User: What surface does this antibody Fv cover on its target, the PRC barrel domain of ribosome maturation factor RimM from Nostoc sp.?

Target: GEDEYHVVDLIGMEVFLQASGDLVGAVVDVIPAGNDLLEVSLHEPVTSDKKPKTVLIPFVKAIAPVVDLQTRRIEITPPPGL

Starting Fv: VH: QVQLQESGPGLVKPSETLSLTCTVSGFSEESHLFHWVRQAPGKGLEWLGVIFTGIGNSYNTPFTSRLTISVDTSKNQFSLKLSSVTAADTAVYYCARSDSNSFAHWGQGTLVTVSS VL: EIVLTQSPDFQSVTPKEKVTITCRASQSVGKLLHWYQQKPDQSPKLLIKHPSVLDSGIPSRFSGSGSGTDFTLTINSLEAEDAATYYCQQWDFLPSTFGQGTKLEIK

In silico complex, binder last:
């Protein structure tokens, strides 16, 4: 079958860069566009007055090849830049 | 294996824009996060920001209006521009690459002096 | 932002002694706390990550411990080449922050 995910299952999943193991942040929303985008919030201190900064990650297998619902982790491989 | 090298002018006049480049060699084909960190003479380390190659960036709060970090993938370079500099921006500037949220790889640093 | 407070700011020590440096975070950072060594006119060098895992090539006389808000770097049997400034760093939360540094000198 197809790899289908409900938005509610993705909210709160932690997002890691696959190569480096860096924790980027957590999914706060899925935004419908041409391709779906994961909205990933960066961690902010509890005492911050500002809303968390977010980054948008295309939710496609080429960029998000691993979605592990048991451990609640997403691994991403954005296009190589360096 | 990975190597980072800062370059750019060592002297910048007040109110002008400080511009630095970090050249990356020996890197893997996979994406990593790259950072700028600075150190004023005799002082501690200050994180400036990170670039998420292909995604975006995040800047330390005091710098959000003055700092731009960008990437040129064709040259294996990322850059820092800091506008409206003052003497307080005099520092050694380092570029770094993170692994598992620690800074495992650093450039050798470049001193930038802001002086008229 | 998360403030990291190191203690002591400065310590003059005799070779072969045990040295302990502490780092206290203003909020829990879990295990995303790391230690760096910086010698004069050099870049920082990662020593220990996650706060107990030695980076490759780091001598076993270095060790780290802690979790949450209280962290310790220990140097067992100090060597002369260990004279440097030591920094803790967190990146559980952005902005990433560093402690103010601990300078070690050898008598």
């Amino acid at each position: 079958g197809e790899d289908e995910y409900h938005v509610v299952d993705l909210i709160g999943m932690e997002v890691f860069l696959q190569a480096s193991g860096d924790l980027v942040g957590a999914v706060v929303d899925v935004i419908p566009a041409g391709n779906d985008l994961l909205e990933v919030s960066l961690h902010e201190p509890v005492t911050s007055d500002k809303k968390p900064k977010t980054v948008l990650i295309p939710f496609v297998k080429a960029i998000a090849p691993v979605v592990d619902l048991q451990t609640r982790r997403i691994e991403i491989t954005p296009p190589p830049g360096l | 294996q990975v190597q980072l090298q800062e370059s750019g002018p060592g002297l910048v006049k007040p109110s002008e824009t400080l511009s630095l480049t970090c050249t990356v060699s020996g890197f893997s084909e996979e994406s990593h996060l790259f950072h700028w960190v600075r150190q004023a003479p005799g002082k501690g380390l200050e994180w400036l920001g990170v670039i998420f190659t292909g995604i975006g960036n995040s800047y330390n709060t005091p710098f959000t209006s003055r700092l731009t970090i960008s990437v040129d993938t064709s040259k294996n370079q990322f850059s820092l521009k800091l506008s409206s500099v003052t003497a307080a921006d005099t520092a050694v500037y380092y570029c770094a690459r993170s692994d598992s949220n620690s800074f495992a790889h650093w450039g050798q640093g470049t001193l930038v002096t802001v002086s008229s | 932002e998360i403030v990291l407070t190191q203690s002591p700011d400065f310590q003059s020590v005799t070779p072969k002694e045990k040295v302990t440096i502490t780092c206290r975070a203003s909020q829990s950072v879990g295990k995303l706390l790391h230690w760096y060594q910086q010698k004069p006119d050099q870049s920082p060098k990662l020593l220990i990550k996650h706060p107990s895992v030695l980076d490759s090539g780091i001598p076993s006389r270095f060790s780290g411990s802690g979790s949450g808000t209280d962290f310790t770097l220990t140097i067992n049997s100090l060597e002369a080449e260990d004279a440097a400034t030591y920094y803790c760093q967190q990146w559980d939360f952005l902005p990433s922050t560093f402690g103010q540094g601990t300078k070690l000198e050898i008598k």

Advisor: Mostly loops, with a few adjoining strand residues. The heavy chain (HC) covers the stretch from L17 to V24 and the proline-rich tail from P78 to L82, while the light chain (LC) meets L42 to P45. All structures and binding outcomes here are predicted rather than measured. Antibody residues carry HC or LC, unprefixed residues are the target's, and numbering is sequential along each chain.

User: What does HC S100R do?

Advisor: HC S100, in CDR-H3, hydrogen-bonds to S20 and D22, mainly through its backbone. Predicted binding is about the same, so the parent, the best design so far, stays. Arginine keeps the backbone bonds and trades serine's side-chain bond for contact with G21.

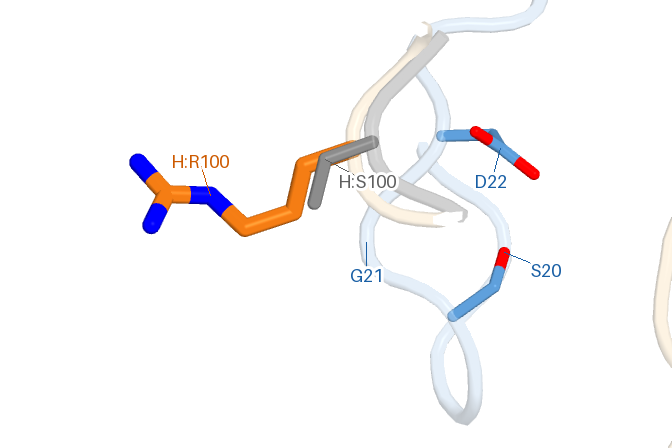
HC S100R near S20, G21 and D22, with the old side chain gray, the new one orange and target residues blue. These views use one predicted model apiece and draw its polar contacts as dashes; a bond that most other predictions lack is treated as absent in the text.

User: And the pair HC H32Y/S100R?

Advisor: The added swap replaces a CDR-H1 histidine resting against S20. Predicted affinity again holds level, and neither swap is kept. Tyrosine reaches A19 as well as S20, and arginine behaves as before, so the wider contact apparently adds little.

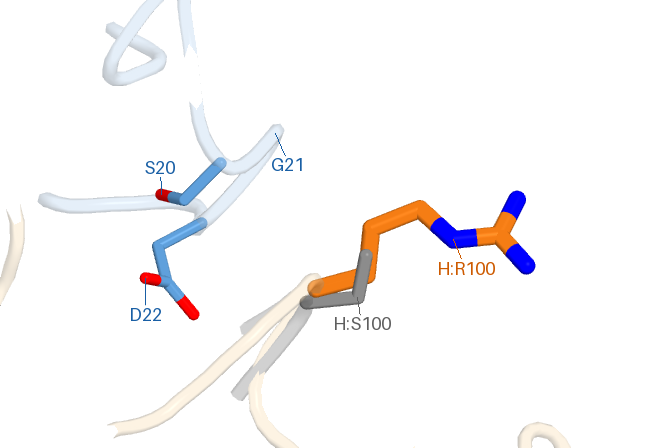
HC S100R, within the double swap, beside S20, G21 and D22.

User: What about LC L94R?

Advisor: LC L94, in CDR-L3, lies against L42 and shares a backbone hydrogen bond with H43. Predicted binding is essentially unchanged, and leucine stays. Arginine gives up both contacts for a salt bridge with E44, plausibly an even exchange.

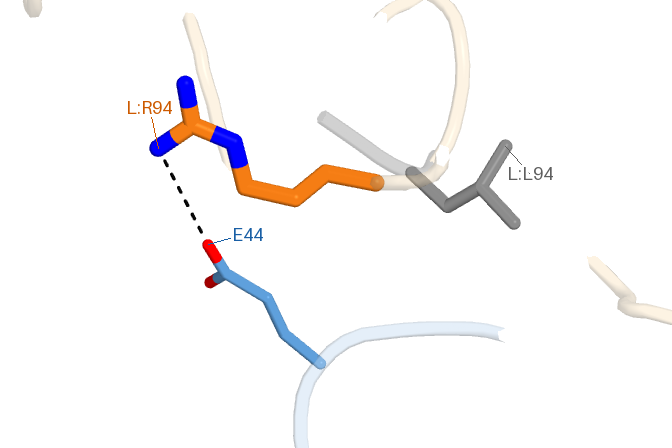
LC L94R beside E44, with the parent laid onto the new pose.

User: How does HC H32Y/L33A fare?

Advisor: In the parent, HC H32 touches S20, and HC L33 presses against L17 and D22. This pair is predicted to improve binding and becomes the parent. Tyrosine spans A19 and S20, while alanine only grazes L17 and D22. Removing a greasy branch may ease crowding around the charged D22, but alanine is never tested alone, so the credit belongs to the pair.

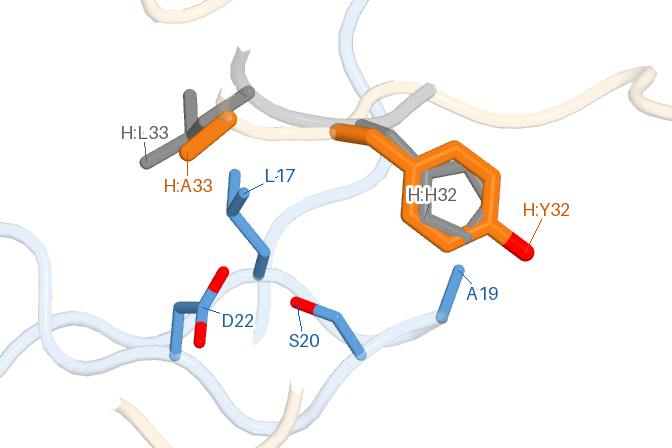
HC H32Y/L33A with L17, A19, S20 and D22.

User: What does LC L94R do on this parent?

Advisor: It again replaces the leucine holding L42 and H43. This time predicted binding is probably weaker, and the swap is dropped. The pose shifts, arginine touches E44 without a salt bridge, and both LC D92 and LC R94 lack their bonds to H43. The losses now seem to go uncompensated.

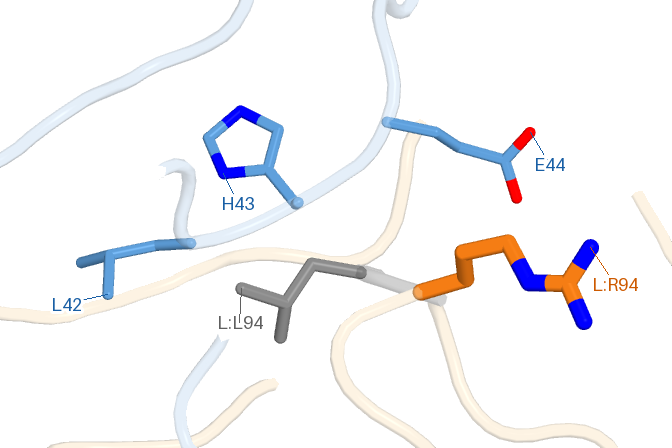
LC L94R with L42, H43 and E44.

User: What happens with HC S98K?

Advisor: HC S98, in CDR-H3, hydrogen-bonds to D22. Predicted affinity decreases sharply, so serine stays. No reliable pose emerges, leaving no new contacts to read. Lysine might look a natural partner for aspartate, but it is probably too long for a spot that a small hydroxyl already fills.

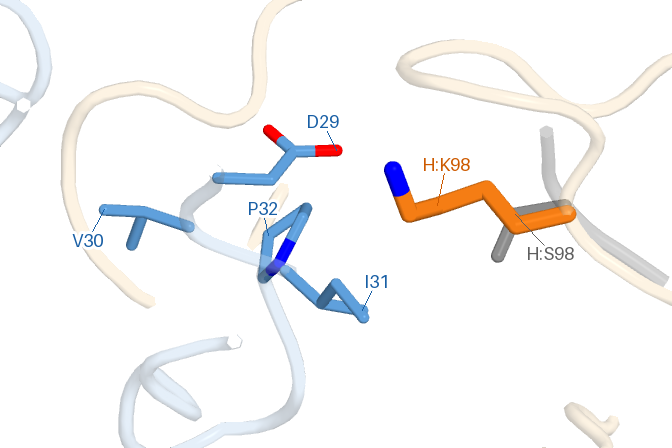
HC S98K with D29, V30, I31 and P32, the parent laid onto the new pose.

User: And HC S31E?

Advisor: HC S31, in CDR-H1, sits against P78. The variant is a far poorer predicted binder and is set aside. Its placement on the target is uncertain, though a likely cause is the cost of putting a carboxylate beside the nonpolar proline ring.

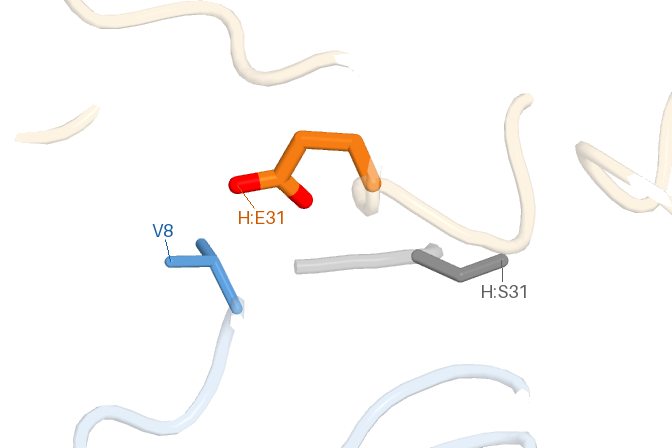
HC S31E with V8, the parent laid onto the new pose.

User: What comes of LC F93S?

Advisor: The ring of LC F93, in CDR-L3, lies along H43, E44 and P45. Predicted affinity probably decreases, and phenylalanine stays. Serine only brushes H43. Other residues pick up contacts with E44 and P45, but these apparently cannot replace a broad aromatic face.

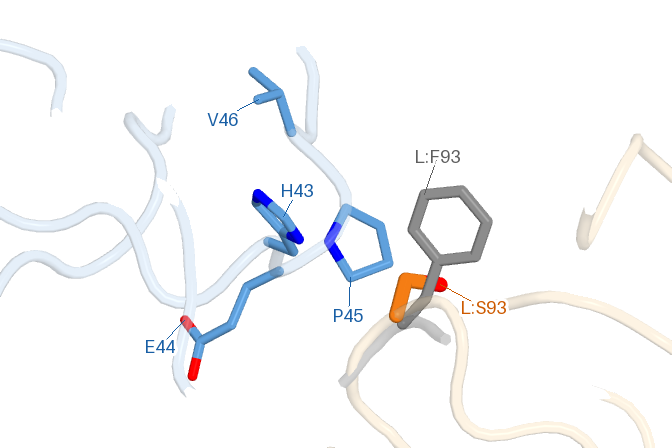
LC F93S with H43, E44, P45 and V46.

User: How about HC S31A?

Advisor: This step returns to the serine against P78. Predicted binding is stronger, and alanine joins the parent. It touches the same proline, so the contacts alone do not explain the gain. Possibly a methyl group suits this nonpolar spot better than a hydroxyl, which must shed water to sit there.

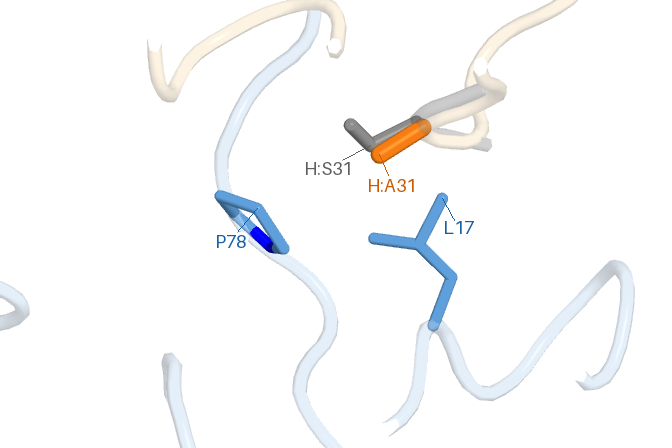
HC S31A beside L17 and P78.

User: What does HC A31L/S100R give?

Advisor: HC A31 touches P78, while the backbone of HC S100 bonds to S20 and D22. Predicted affinity hardly moves, and the parent stands. Leucine reaches L17, I76, T77 and P78, and arginine adds G21, but other HC contacts with P78, G81 and L82 disappear, perhaps cancelling the gains. That leucine fits suggests glutamate's trouble here is charge more than size.

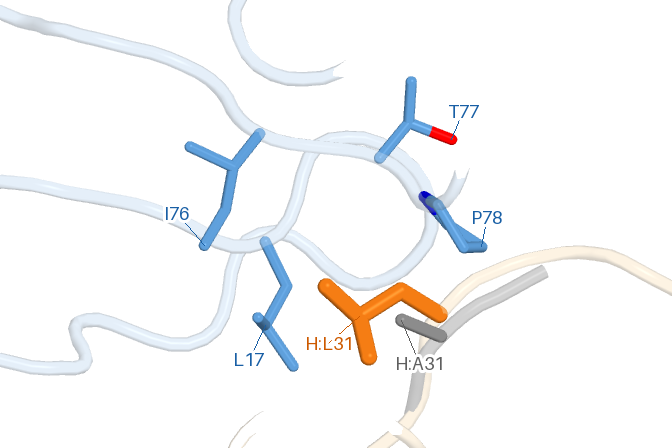
HC A31L with L17, I76, T77 and P78.

User: And LC D92H?

Advisor: LC D92, in CDR-L3, makes a backbone hydrogen bond to H43. The variant is a better predicted binder and becomes the parent. Histidine itself only skims L23 and H43, but LC I2 now meets P45, and LC Q27 bonds to the backbone of V46. The benefit may be indirect, through how the LC settles against this loop.

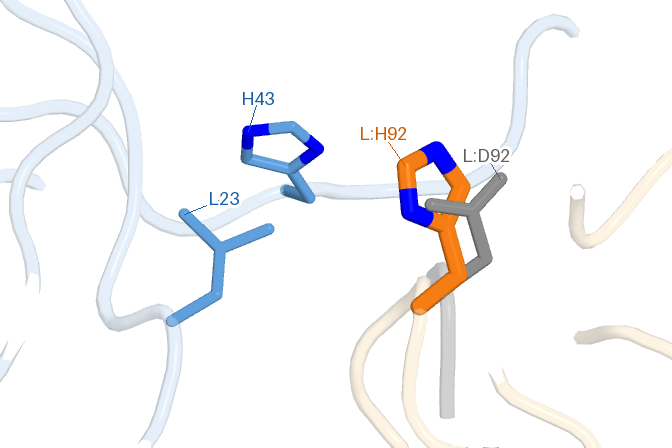
LC D92H beside L23 and H43.

User: What about HC Y59E/D99Y?

Advisor: HC Y59, in CDR-H2, has no consistent target contact, and HC D99, in CDR-H3, just reaches S20 and D22. Predicted binding is comparable, so neither swap carries forward. Glutamate also finds no lasting partner, while the new tyrosine leans on S20 and the bond from LC Q27 to V46 is lost, possibly offsetting it.

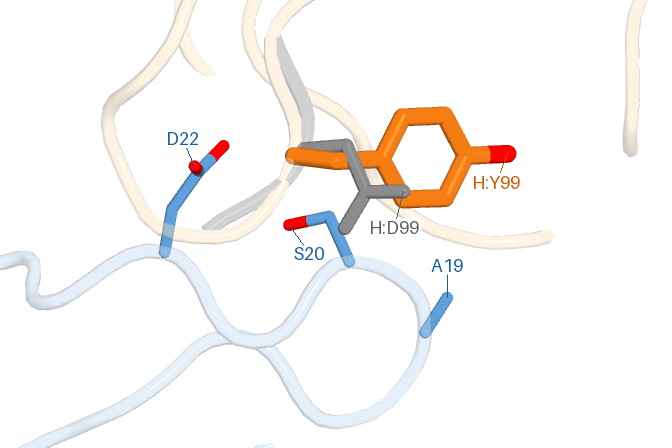
HC D99Y with A19, S20 and D22.

User: How does HC A33R fare?

Advisor: HC A33 sits lightly by L17 and D22. The swap is predicted to impair binding severely, and alanine stays. There is no trustworthy pose to inspect. Although D22 offers an opposite charge, arginine probably cannot fit where CDR-H3 already surrounds that aspartate.

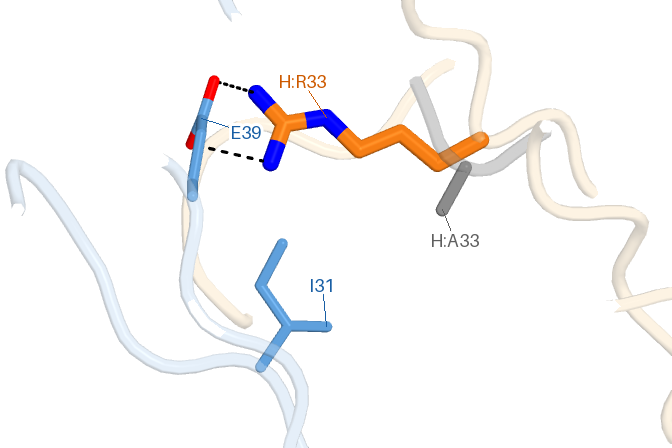
HC A33R with I31 and E39, the parent laid onto the new pose.

User: And HC Y32W?

Advisor: HC Y32 covers A19 and S20. Predicted affinity is much the same, so tyrosine remains. Tryptophan covers the same residues, suggesting that a larger ring finds nothing more to hold.

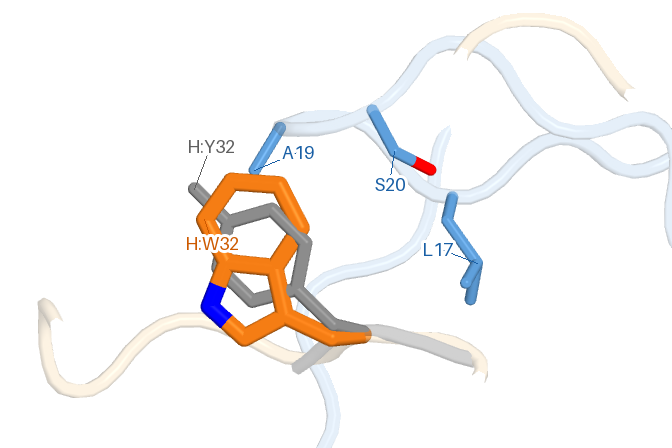
HC Y32W with L17, A19 and S20.

User: What does HC N101F do?

Advisor: HC N101, in CDR-H3, nestles against D22 and L23, bonding to D22 through its backbone and to the backbone of L23 through its side chain. Predicted binding is far weaker, and asparagine stays. The variant has no dependable pose. Phenylalanine cannot make the amide's hydrogen bond, and its bulk may disrupt the neighbouring ones.

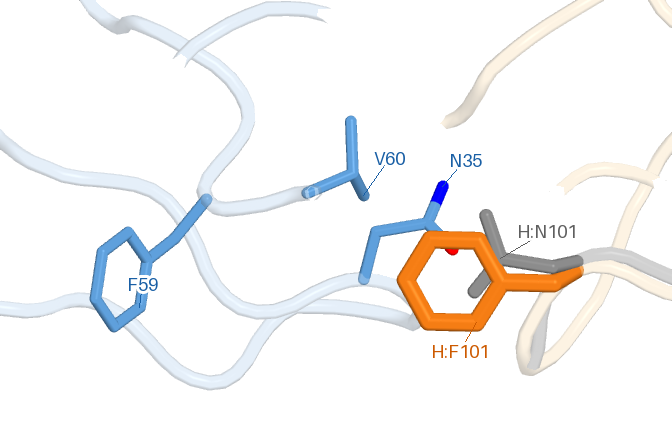
HC N101F with N35, F59 and V60, the parent laid onto the new pose.

User: Which design comes out best overall?

Advisor: The one carrying HC S31A/H32Y/L33A and LC D92H. It is a far better predicted binder than the starting Fv, with a confidently modelled interface.

Its sequence: VH: QVQLQESGPGLVKPSETLSLTCTVSGFSEEAYAFHWVRQAPGKGLEWLGVIFTGIGNSYNTPFTSRLTISVDTSKNQFSLKLSSVTAADTAVYYCARSDSNSFAHWGQGTLVTVSS VL: EIVLTQSPDFQSVTPKEKVTITCRASQSVGKLLHWYQQKPDQSPKLLIKHPSVLDSGIPSRFSGSGSGTDFTLTINSLEAEDAATYYCQQWHFLPSTFGQGTKLEIK

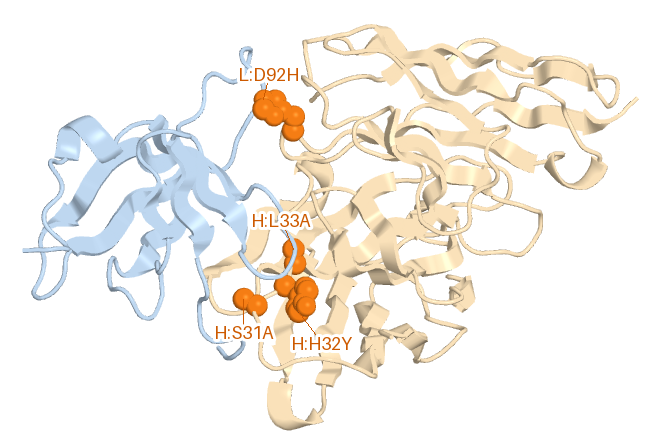
The whole final complex, with the target pale blue, the binder pale orange and side chains that differ from the start as orange spheres.

User: What does this target want from a binder?

Advisor: The predictions favor small polar side chains around D22. HC S98 and HC N101 carry a hydrogen-bond network there, joined by the backbone of HC S100, where arginine is also tolerated. Nearby, they favor alanine at HC 33 together with an aromatic ring at HC 32 over A19 and S20, and a nonpolar residue at HC 31 against P78, where alanine is enough. HC F52, on V24 and L42, and HC I55, on V55, I57 and P78, supply hydrophobic contact, though no step tests them.

Along L42 to P45, the predictions favor histidine over aspartate at LC 92, and probably the ring of LC F93 and the leucine at LC 94.

They argue most strongly against long positive side chains at HC 33 or HC 98, a bulky ring at HC 101, and a negative charge at HC 31. Around D22, close fit and hydrogen bonding appear to matter more than an opposite charge.